Designing an antibody against the ribosome-associated protein YbcJ

A lone tryptophan, the only one in the target's sequence, sits in a loop of the ribosome-associated protein YbcJ, with glutamates and small nonpolar residues nearby. The binder is an antibody Fv, made of heavy-chain and light-chain variable domains. Every structure and every shift in binding described here comes from computation, not measurement.

Target sequence: MATFSLSKHPHVELCDLLKLEGWSESGAQAKIAIADGLVKVDGAVETRKRCKIVAGQTVSFEGQSVKVTA

Starting design: VH: QVQLVQSGGGVVQPRRSLRLSCAASGFPFSELDMHWVRQAPGKGLEWVAVITYDGSKKYYADSVKGRFTVSRDNSKNTLYLQMNSLRAEDTSVYYCARTLPRPGKRGKRIVAFATWGQGTLVTVSS VL: QPVLTQPPSASGSPGQRVTISCSGSSSFMNSNYINWYQQLPGTAPKLLIYSDNNRPSGVPDRFSGSKSGTSASLAISGLQSEDEAVYYCAARDNNIKDSAVFGGGTKLTVL

Structure prediction before any mutation:
């Protein structure tokens, strides 16, 4: 499973994570994917576009996933 | 609420023209590719056309190429299909549909229709 | 020969599990995700499964998708009378950029 490092930040917003991982072309595309229910956090659909993701959580989208690390 | 509301259908004679409209609400229309899909009475689904989110590229099924033009007005959140030189075989229910968001550069290409309009019947007969 | 081939019909009794197949060439099936649509009588299609096996929000987990080799499958467990519909598989078409192709549809009858 791939990892995403917070690099000393306390969290990352879900829409920014999708953009930074290259899973979405833009922040606007990421927000639409989240609102459409296409993104899961720890196995559950998350529709809050700016949901704060912290270390230990797993985010998945379109068969891709990352574990978020400190 | 995400919606696609269609209008503009009807009965027309062969070789005439008709323009379909599809009004979008509840989502950022200008960020999503839009499609037309049709279904002849009692038949399956047939893809017709696509226009990219910014209107810069348009592609058509061979069966309509040169006769149909897809367009969009992002300021009015509206998709159009101009149908010229209509033929009997164009008789169908026409659906507008929006795709899922485009994947990032690493994502495998997908065309999946998350939201569909209610459908507009076009009947081409003498 | 059609890009995607489906049986024209399928049937099952309430509570049973039914599968609907969607076949294509090995190269096409390996290169493209398969999506599934449900079309209830007199209504527009509804996205049921995308990218082979993902359910959009609001689709019950008794619907599932899979793909292997030259075939994709839609499985419906705990069959209900309201599942009586036509089911289409679909994919991006390799011949026209950003276009789609549909299977011929499978009419599911609940006995």

Residues are numbered sequentially along each chain, without a standard antibody scheme. The starting design has no reliably predicted position on the target. Each step alters the best design so far and is compared with it.

1. How does light-chain Pro56 to Met look for binding? Result: Very promising; predicted binding improves greatly. Where there was no dependable model of the complex, this CDR-L2 residue now rests against the target's Leu38. A flexible, nonpolar methionine suits a leucine neighbor, though removing proline may also free the loop. The change is kept.

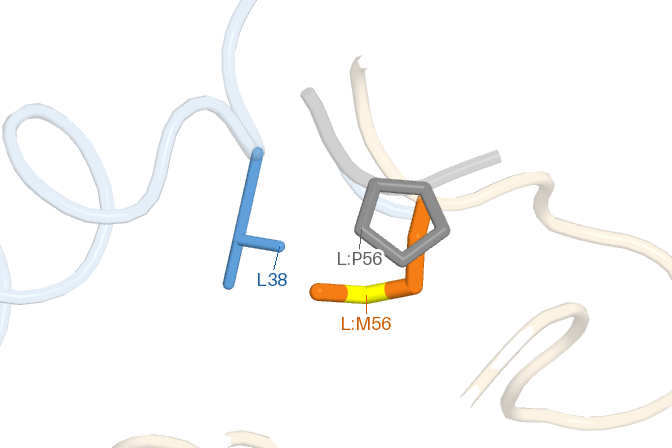
Light-chain Pro56 to Met beside target Leu38, with the old side chain gray, the new one orange and target residues blue. In every panel, a dashed line is a polar contact in that particular model; a bond that most other predictions lack is treated as absent in the text.

2. What is the predicted binding consequence of heavy-chain Gly104 to Pro? Result: Decline. The glycine, in CDR-H3, forms a backbone-to-backbone hydrogen bond with the target's Trp23. Proline lies against that tryptophan but loses the bond, probably because a side chain here disturbs the close fit of the two backbones. Glycine stays.

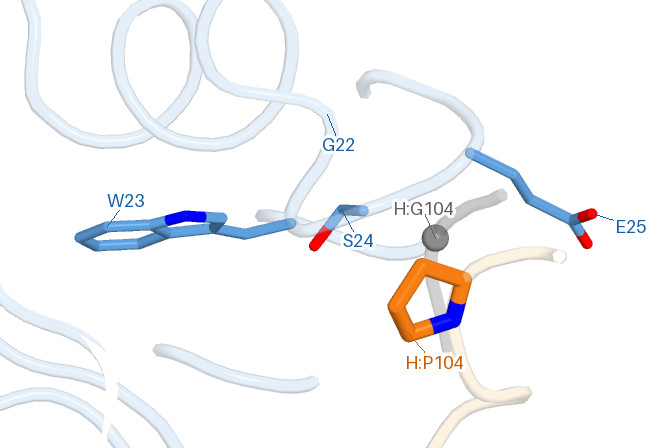
Heavy-chain Gly104 to Pro, with target Gly22, Trp23, Ser24 and Glu25.

3. Would heavy-chain Arg106 to Lys, together with light-chain Tyr50 to Glu, help or hurt the interaction? Result: Hurt, by the prediction. In CDR-H3, lysine preserves arginine's hydrogen bond to the backbone of the target's Glu21. The framework tyrosine touches the target's Leu38 and Glu62, whereas glutamate reaches only Leu38. Trading an aromatic ring for a negative charge near Glu62 is a plausible cause, but neither change is tested alone. Both are dropped.

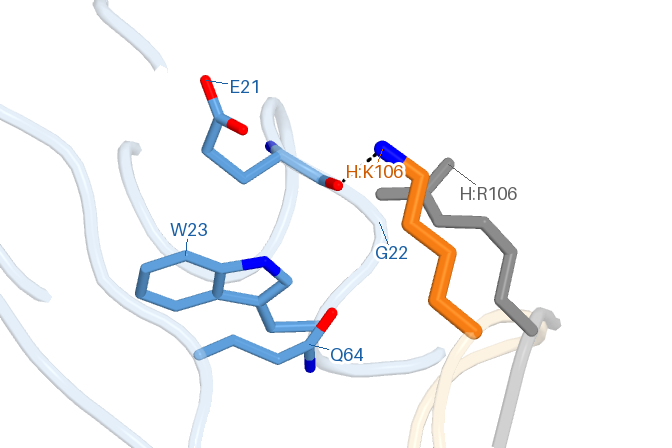
Heavy-chain Arg106 to Lys, with target Glu21, Gly22, Trp23 and Gln64.

4. Is the pair heavy-chain Ser30 to Asp and Gly107 to Met harmful or helpful to the modelled complex? Result: Helpful. Position 30, in CDR-H1, has no lasting target contact with either residue. Position 107, in CDR-H3, has none as glycine, but methionine settles against the target's Trp23, Phe61, Glu62 and Gln64. Heavy-chain Glu31 also gains a hydrogen bond to the target's Gln29. Methionine pairs well with aromatic rings and may account for the gain, though the two changes cannot be separated. Both carry forward.

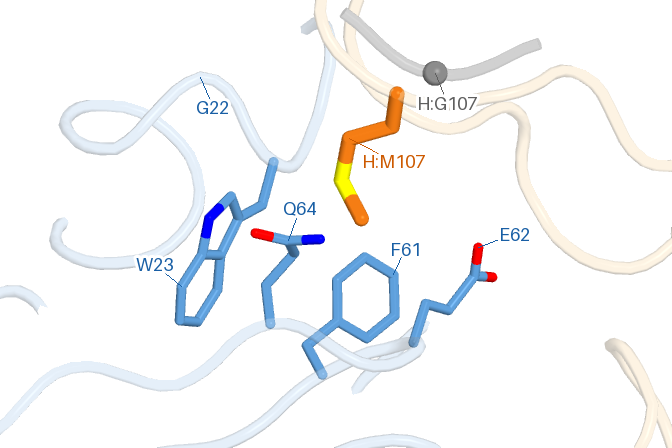
Heavy-chain Gly107 to Met, with target Trp23, Phe61, Glu62 and Gln64.

5. What is the outlook for binding with heavy-chain Lys57 to Asn? Result: Unremarkable, with predicted binding about the same. Neither side chain at this CDR-H2 position engages the target steadily, which probably explains why losing the charge matters so little. The change is not kept.

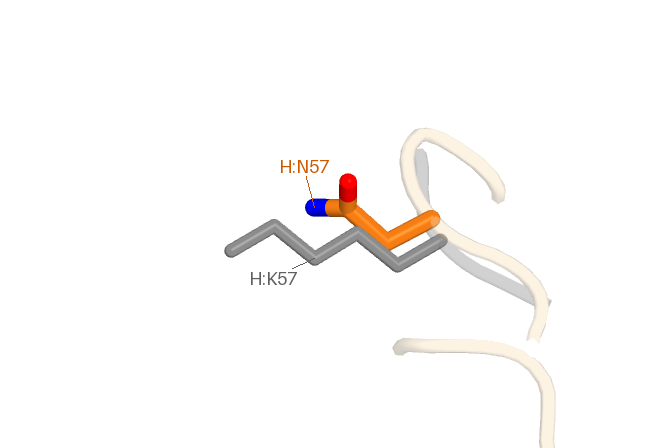
Heavy-chain Lys57 to Asn, with no target residue near enough to be drawn.

6. Which verdict describes the computed effect on binding of heavy-chain Ala114 to Leu with light-chain Lys97 to Asp? Result: Improvement. Leucine extends from CDR-H3 to the target's Asp36, which alanine does not hold in contact. Light-chain position 97, in CDR-L3, remains off the interface. Meanwhile heavy-chain Lys105 moves against the target's Glu25, and heavy-chain Arg102 loses its contact and salt bridge there. The larger leucine may fill spare room, but the credit belongs to the pair, and both are kept.

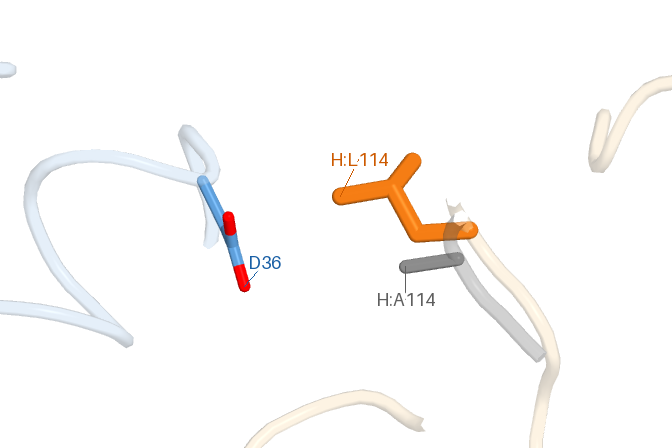
Heavy-chain Ala114 to Leu beside target Asp36.

7. Would heavy-chain Lys105 to Pro and Arg109 to Gly be expected to help or hurt the interaction? Result: Neither, really. In CDR-H3, position 105 trades lysine's contact with the target's Glu25 for proline's with Gly22, while position 109 has no stable contact either way. Heavy-chain Arg102 recovers its salt bridge with Glu25 and also meets the target's Gln29. One basic residue seems to stand in for another. The best design so far is unchanged.

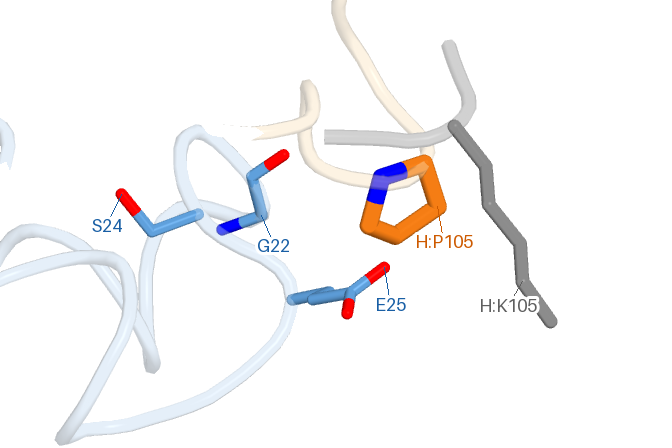
Heavy-chain Lys105 to Pro, with target Gly22, Ser24 and Glu25.

8. Is heavy-chain Pro101 to Arg, combined with light-chain Ser51 to Asn, harmful or helpful to the complex? Result: Harmful, as modelled. The CDR-H3 proline nestles against the target's Ile32, Ala33 and Leu38. Arginine abandons this nonpolar patch for a salt bridge with the target's Glu62, and heavy-chain Lys105 leaves the target's Glu25. In CDR-L2, asparagine keeps serine's hydrogen bond to Glu62. The new salt bridge seems a poor trade for the proline's snug fit, although the changes are not tested apart. Neither is kept.

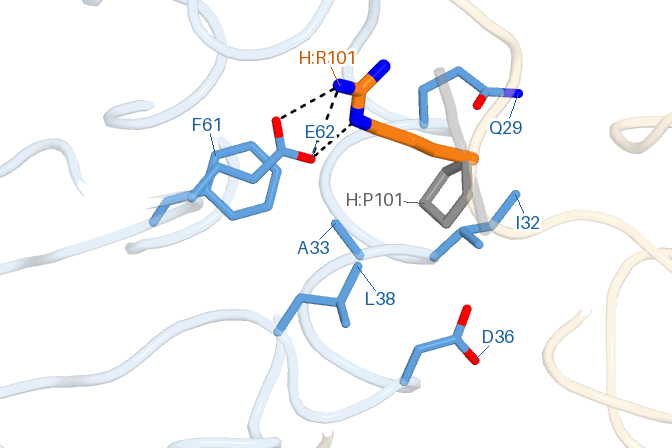
Heavy-chain Pro101 to Arg, with target residues including Ile32, Ala33, Leu38 and Glu62.

9. How does heavy-chain Ile110 to Thr look for predicted binding? Result: Much the same as before. The CDR-H3 isoleucine only grazes the target's Glu62, and threonine makes no persistent contact. Heavy-chain Arg102 gains a salt bridge to the target's Glu25 as heavy-chain Lys105 withdraws. Heavy-chain Arg106 gains a salt bridge to the target's Glu21 and a hydrogen bond to its backbone. These extra polar links bring no clear benefit, and isoleucine stays.

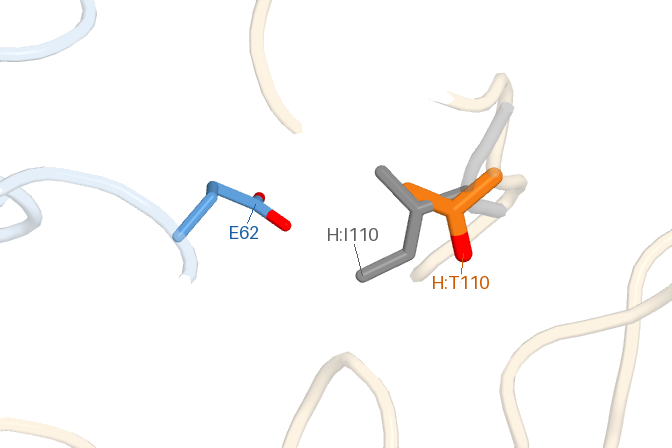
Heavy-chain Ile110 to Thr near target Glu62.

10. What, briefly, is the binding consequence of heavy-chain Glu31 to Thr with light-chain Met56 to Glu? Result: A steep predicted decline. In CDR-H1, threonine retains the backbone hydrogen bond to the target's Gln29 and the contact with Ile32, but loses glutamate's side-chain bond to Gln29 and its reach to Ala28. Light-chain Glu56 gives up methionine's contact with the target's Leu38, a poor partner for a charged group. Heavy-chain Met107 gains contact with the target's Gln64, but two separate parts of the interface are disturbed, and either could drive the fall. Both changes are discarded.

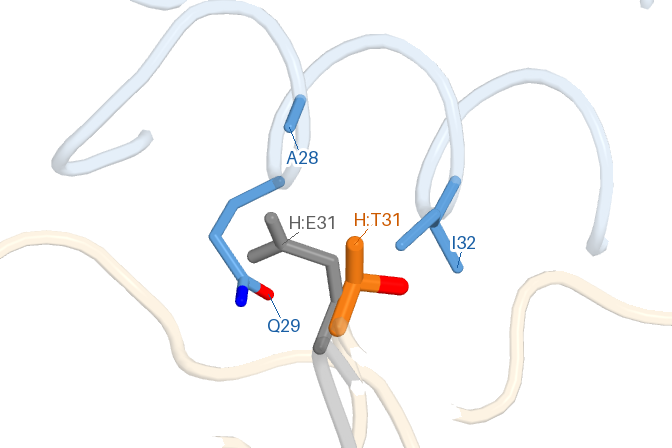
Heavy-chain Glu31 to Thr, with target Ala28, Gln29 and Ile32.

11. Would heavy-chain Pro101 to Trp and Leu114 to Tyr help or hurt the interaction? Result: Hurt, and badly, in the prediction. Tryptophan keeps proline's contacts with the target's Ala33 and Leu38 and spreads to Ser24, Phe61 and Glu62, but lets go of Ile32. Heavy-chain Glu31 loses Ile32 too. Tyrosine touches the target's Asp36 as leucine does, and heavy-chain Arg102 replaces Lys105 at the target's Glu25, adding a salt bridge and a backbone hydrogen bond. Despite the wider contact, the bulky rings may push the antibody off its seat on Ile32. Neither is kept.

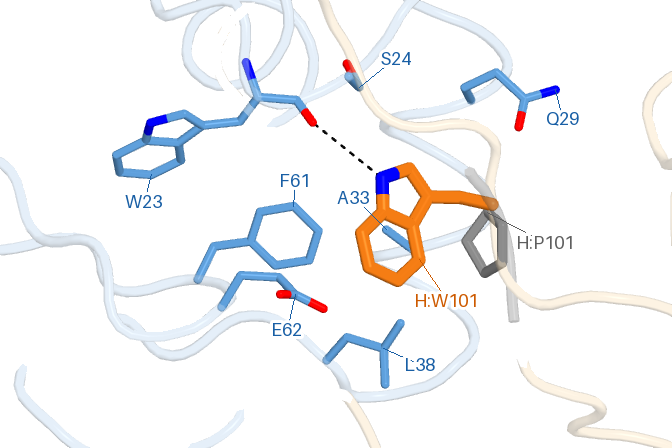
Heavy-chain Pro101 to Trp, with target residues including Ser24, Ala33, Leu38, Phe61 and Glu62.

12. Is heavy-chain Pro101 to Arg, this time with heavy-chain Gly104 to Tyr, predicted to be harmful or helpful? Result: Harmful. Arginine again leaves the target's Ile32, Ala33 and Leu38, now touching Phe61 and forming a salt bridge with Glu62. Tyrosine lies along the target loop from Gly22 to Glu25 but lacks glycine's backbone bond to Trp23. Light-chain Ser51 loses its hydrogen bond to Glu62, and heavy-chain Arg102 takes over Glu25 from Lys105 and meets the target's Gln29. The shape that proline and glycine give CDR-H3 may matter more than added side-chain surface. Both original residues stay.

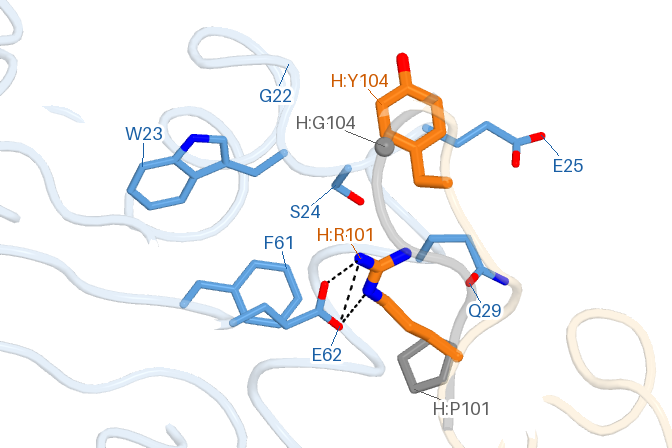
Heavy-chain Pro101 to Arg and Gly104 to Tyr, with the target's Gly22 to Glu25 loop, Phe61 and Glu62.

13. How do heavy-chain Pro28 to Leu and Leu32 to Ile look for binding? Result: Poor; computed binding deteriorates. Both CDR-H1 positions touch the target's Ile32 before and after. Farther off, heavy-chain Met107 exchanges the target's Glu62 for Gln64, and heavy-chain Lys105 loses the target's Glu25. The contacts offer no clear explanation, and the changes are dropped.

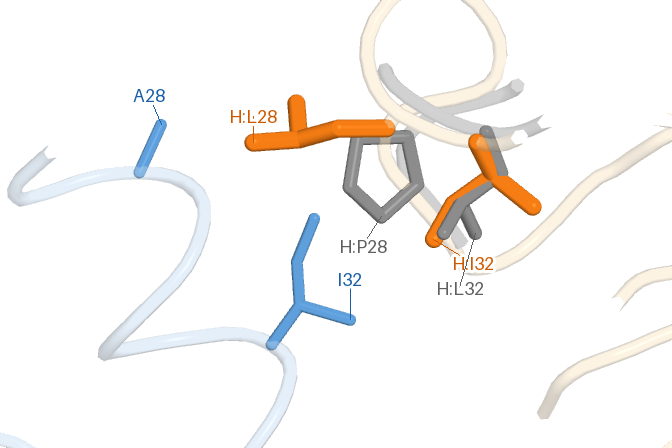
Heavy-chain Pro28 to Leu and Leu32 to Ile, with target Ala28 and Ile32.

14. What do light-chain Tyr33 to Arg and Met56 to Ile mean for predicted binding? Result: Improvement. The CDR-L1 tyrosine only brushes the target's Glu62, and arginine has no settled contact. Isoleucine touches the target's Leu38 more lightly than methionine does. Elsewhere, heavy-chain Pro101 gains the target's Gln29, heavy-chain Arg102 replaces Lys105 at the target's Glu25 with a salt bridge, and light-chain Ser51 loses its bond to Glu62. The changed residues' own contacts do not explain the gain, which may come from a shift in how CDR-H3 sits. Both carry forward.

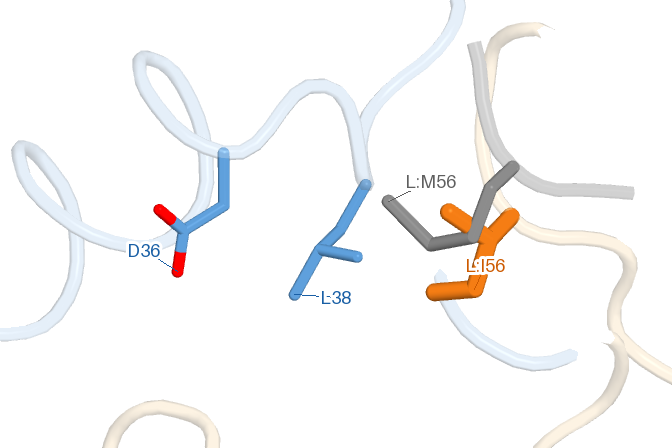
Light-chain Met56 to Ile, with target Asp36 and Leu38.

15. Would heavy-chain Gly104 to Phe and Arg106 to His help or hurt the modelled interaction? Result: Hurt. Phenylalanine covers the target's Gly22, Trp23 and Ser24 but, like proline and tyrosine, forfeits the backbone bond to Trp23. Arginine has a salt bridge to the target's Glu21 and hydrogen bonds to the backbones of Glu21 and Gly22. Histidine, shorter and mostly uncharged, keeps none of these. Heavy-chain Pro101, Arg102 and Met107 also lose contact with the target's Gln29, Glu25 and Trp23, respectively, suggesting that the whole loop shifts. Neither change is kept.

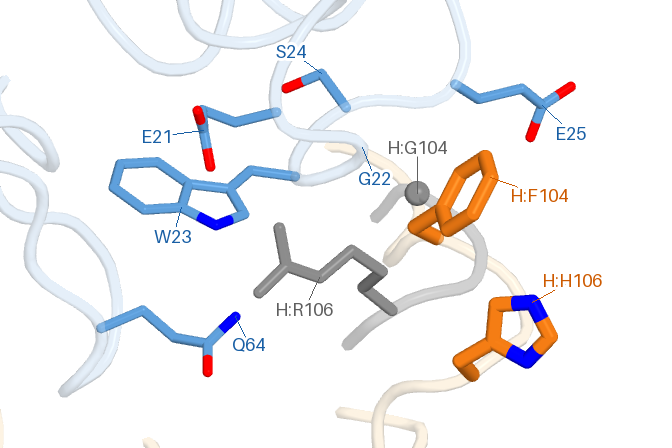
Heavy-chain Gly104 to Phe and Arg106 to His, with target residues including Glu21, Gly22, Trp23 and Ser24.

16. Is heavy-chain Pro103 to Leu harmful or helpful to the complex? Result: Harmful, according to the prediction. This CDR-H3 proline just skims the target's Trp23, Ser24 and Glu25, while leucine leans against the target's Phe61. Light-chain Ser51 regains its bond to the target's Glu62, but heavy-chain Arg106 loses its backbone bond to the target's Gly22. The proline's likely value lies in holding the loop's shape, and it stays.

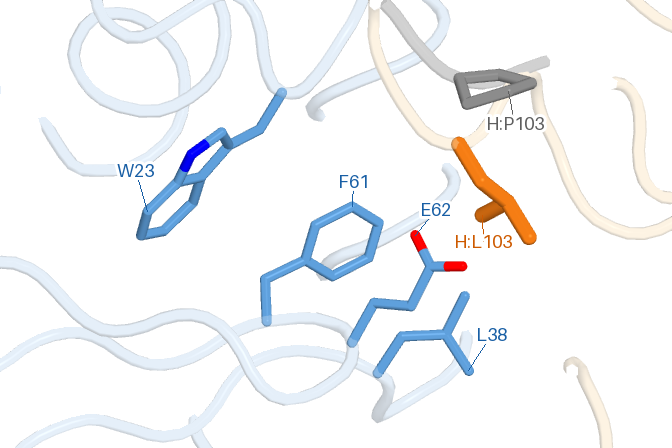
Heavy-chain Pro103 to Leu, with target Trp23, Leu38, Phe61 and Glu62.

The best design overall comes from step 14. Relative to the start, it carries heavy-chain Ser30 to Asp, Gly107 to Met and Ala114 to Leu, and light-chain Tyr33 to Arg, Pro56 to Ile and Lys97 to Asp. Its predicted binding is far better than the starting design's, and its interface is modelled with confidence.

Final design: VH: QVQLVQSGGGVVQPRRSLRLSCAASGFPFDELDMHWVRQAPGKGLEWVAVITYDGSKKYYADSVKGRFTVSRDNSKNTLYLQMNSLRAEDTSVYYCARTLPRPGKRMKRIVAFLTWGQGTLVTVSS VL: QPVLTQPPSASGSPGQRVTISCSGSSSFMNSNRINWYQQLPGTAPKLLIYSDNNRISGVPDRFSGSKSGTSASLAISGLQSEDEAVYYCAARDNNIDDSAVFGGGTKLTVL

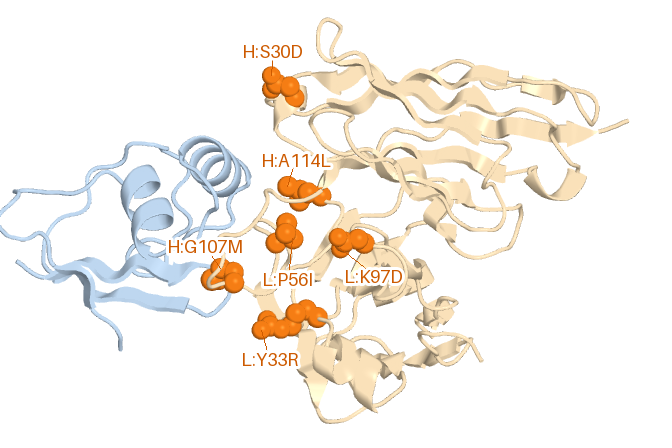
The whole final complex, with the target pale blue, the binder pale orange and side chains that differ from the start as orange spheres.

What does this target want from a binder? The predictions favor a CDR-H3 whose backbone fits closely against the target's Trp23 loop, with glycine at heavy-chain 104, proline at 103 and methionine at 107 reaching Trp23 and Phe61. They favor compact nonpolar cover for the target's Ile32, Ala33 and Leu38, centered on heavy-chain Pro101. Heavy-chain Pro28 and Leu32 support it at Ile32, and heavy-chain Leu100 and light-chain Tyr50 at Leu38. Light-chain 56 does well as methionine or isoleucine.

Around these nonpolar contacts, the favored design pairs heavy-chain Arg98, Arg102 and Arg106 with the target's Asp36, Glu25 and Glu21, respectively. Heavy-chain Glu31 hydrogen-bonds to the target's Gln29, heavy-chain Leu114 rests against Asp36, and light-chain Tyr50 and Asn54 meet Glu62.

The predictions argue against replacing the heavy-chain glycine at 104 or the proline at 103. They also disfavor large residues at heavy-chain 101 and acidic ones at light-chain 50 or 56, although these appear only in paired changes. Extra contacts or salt bridges do not ensure better predicted binding, especially when they cost a backbone hydrogen bond or a close nonpolar fit.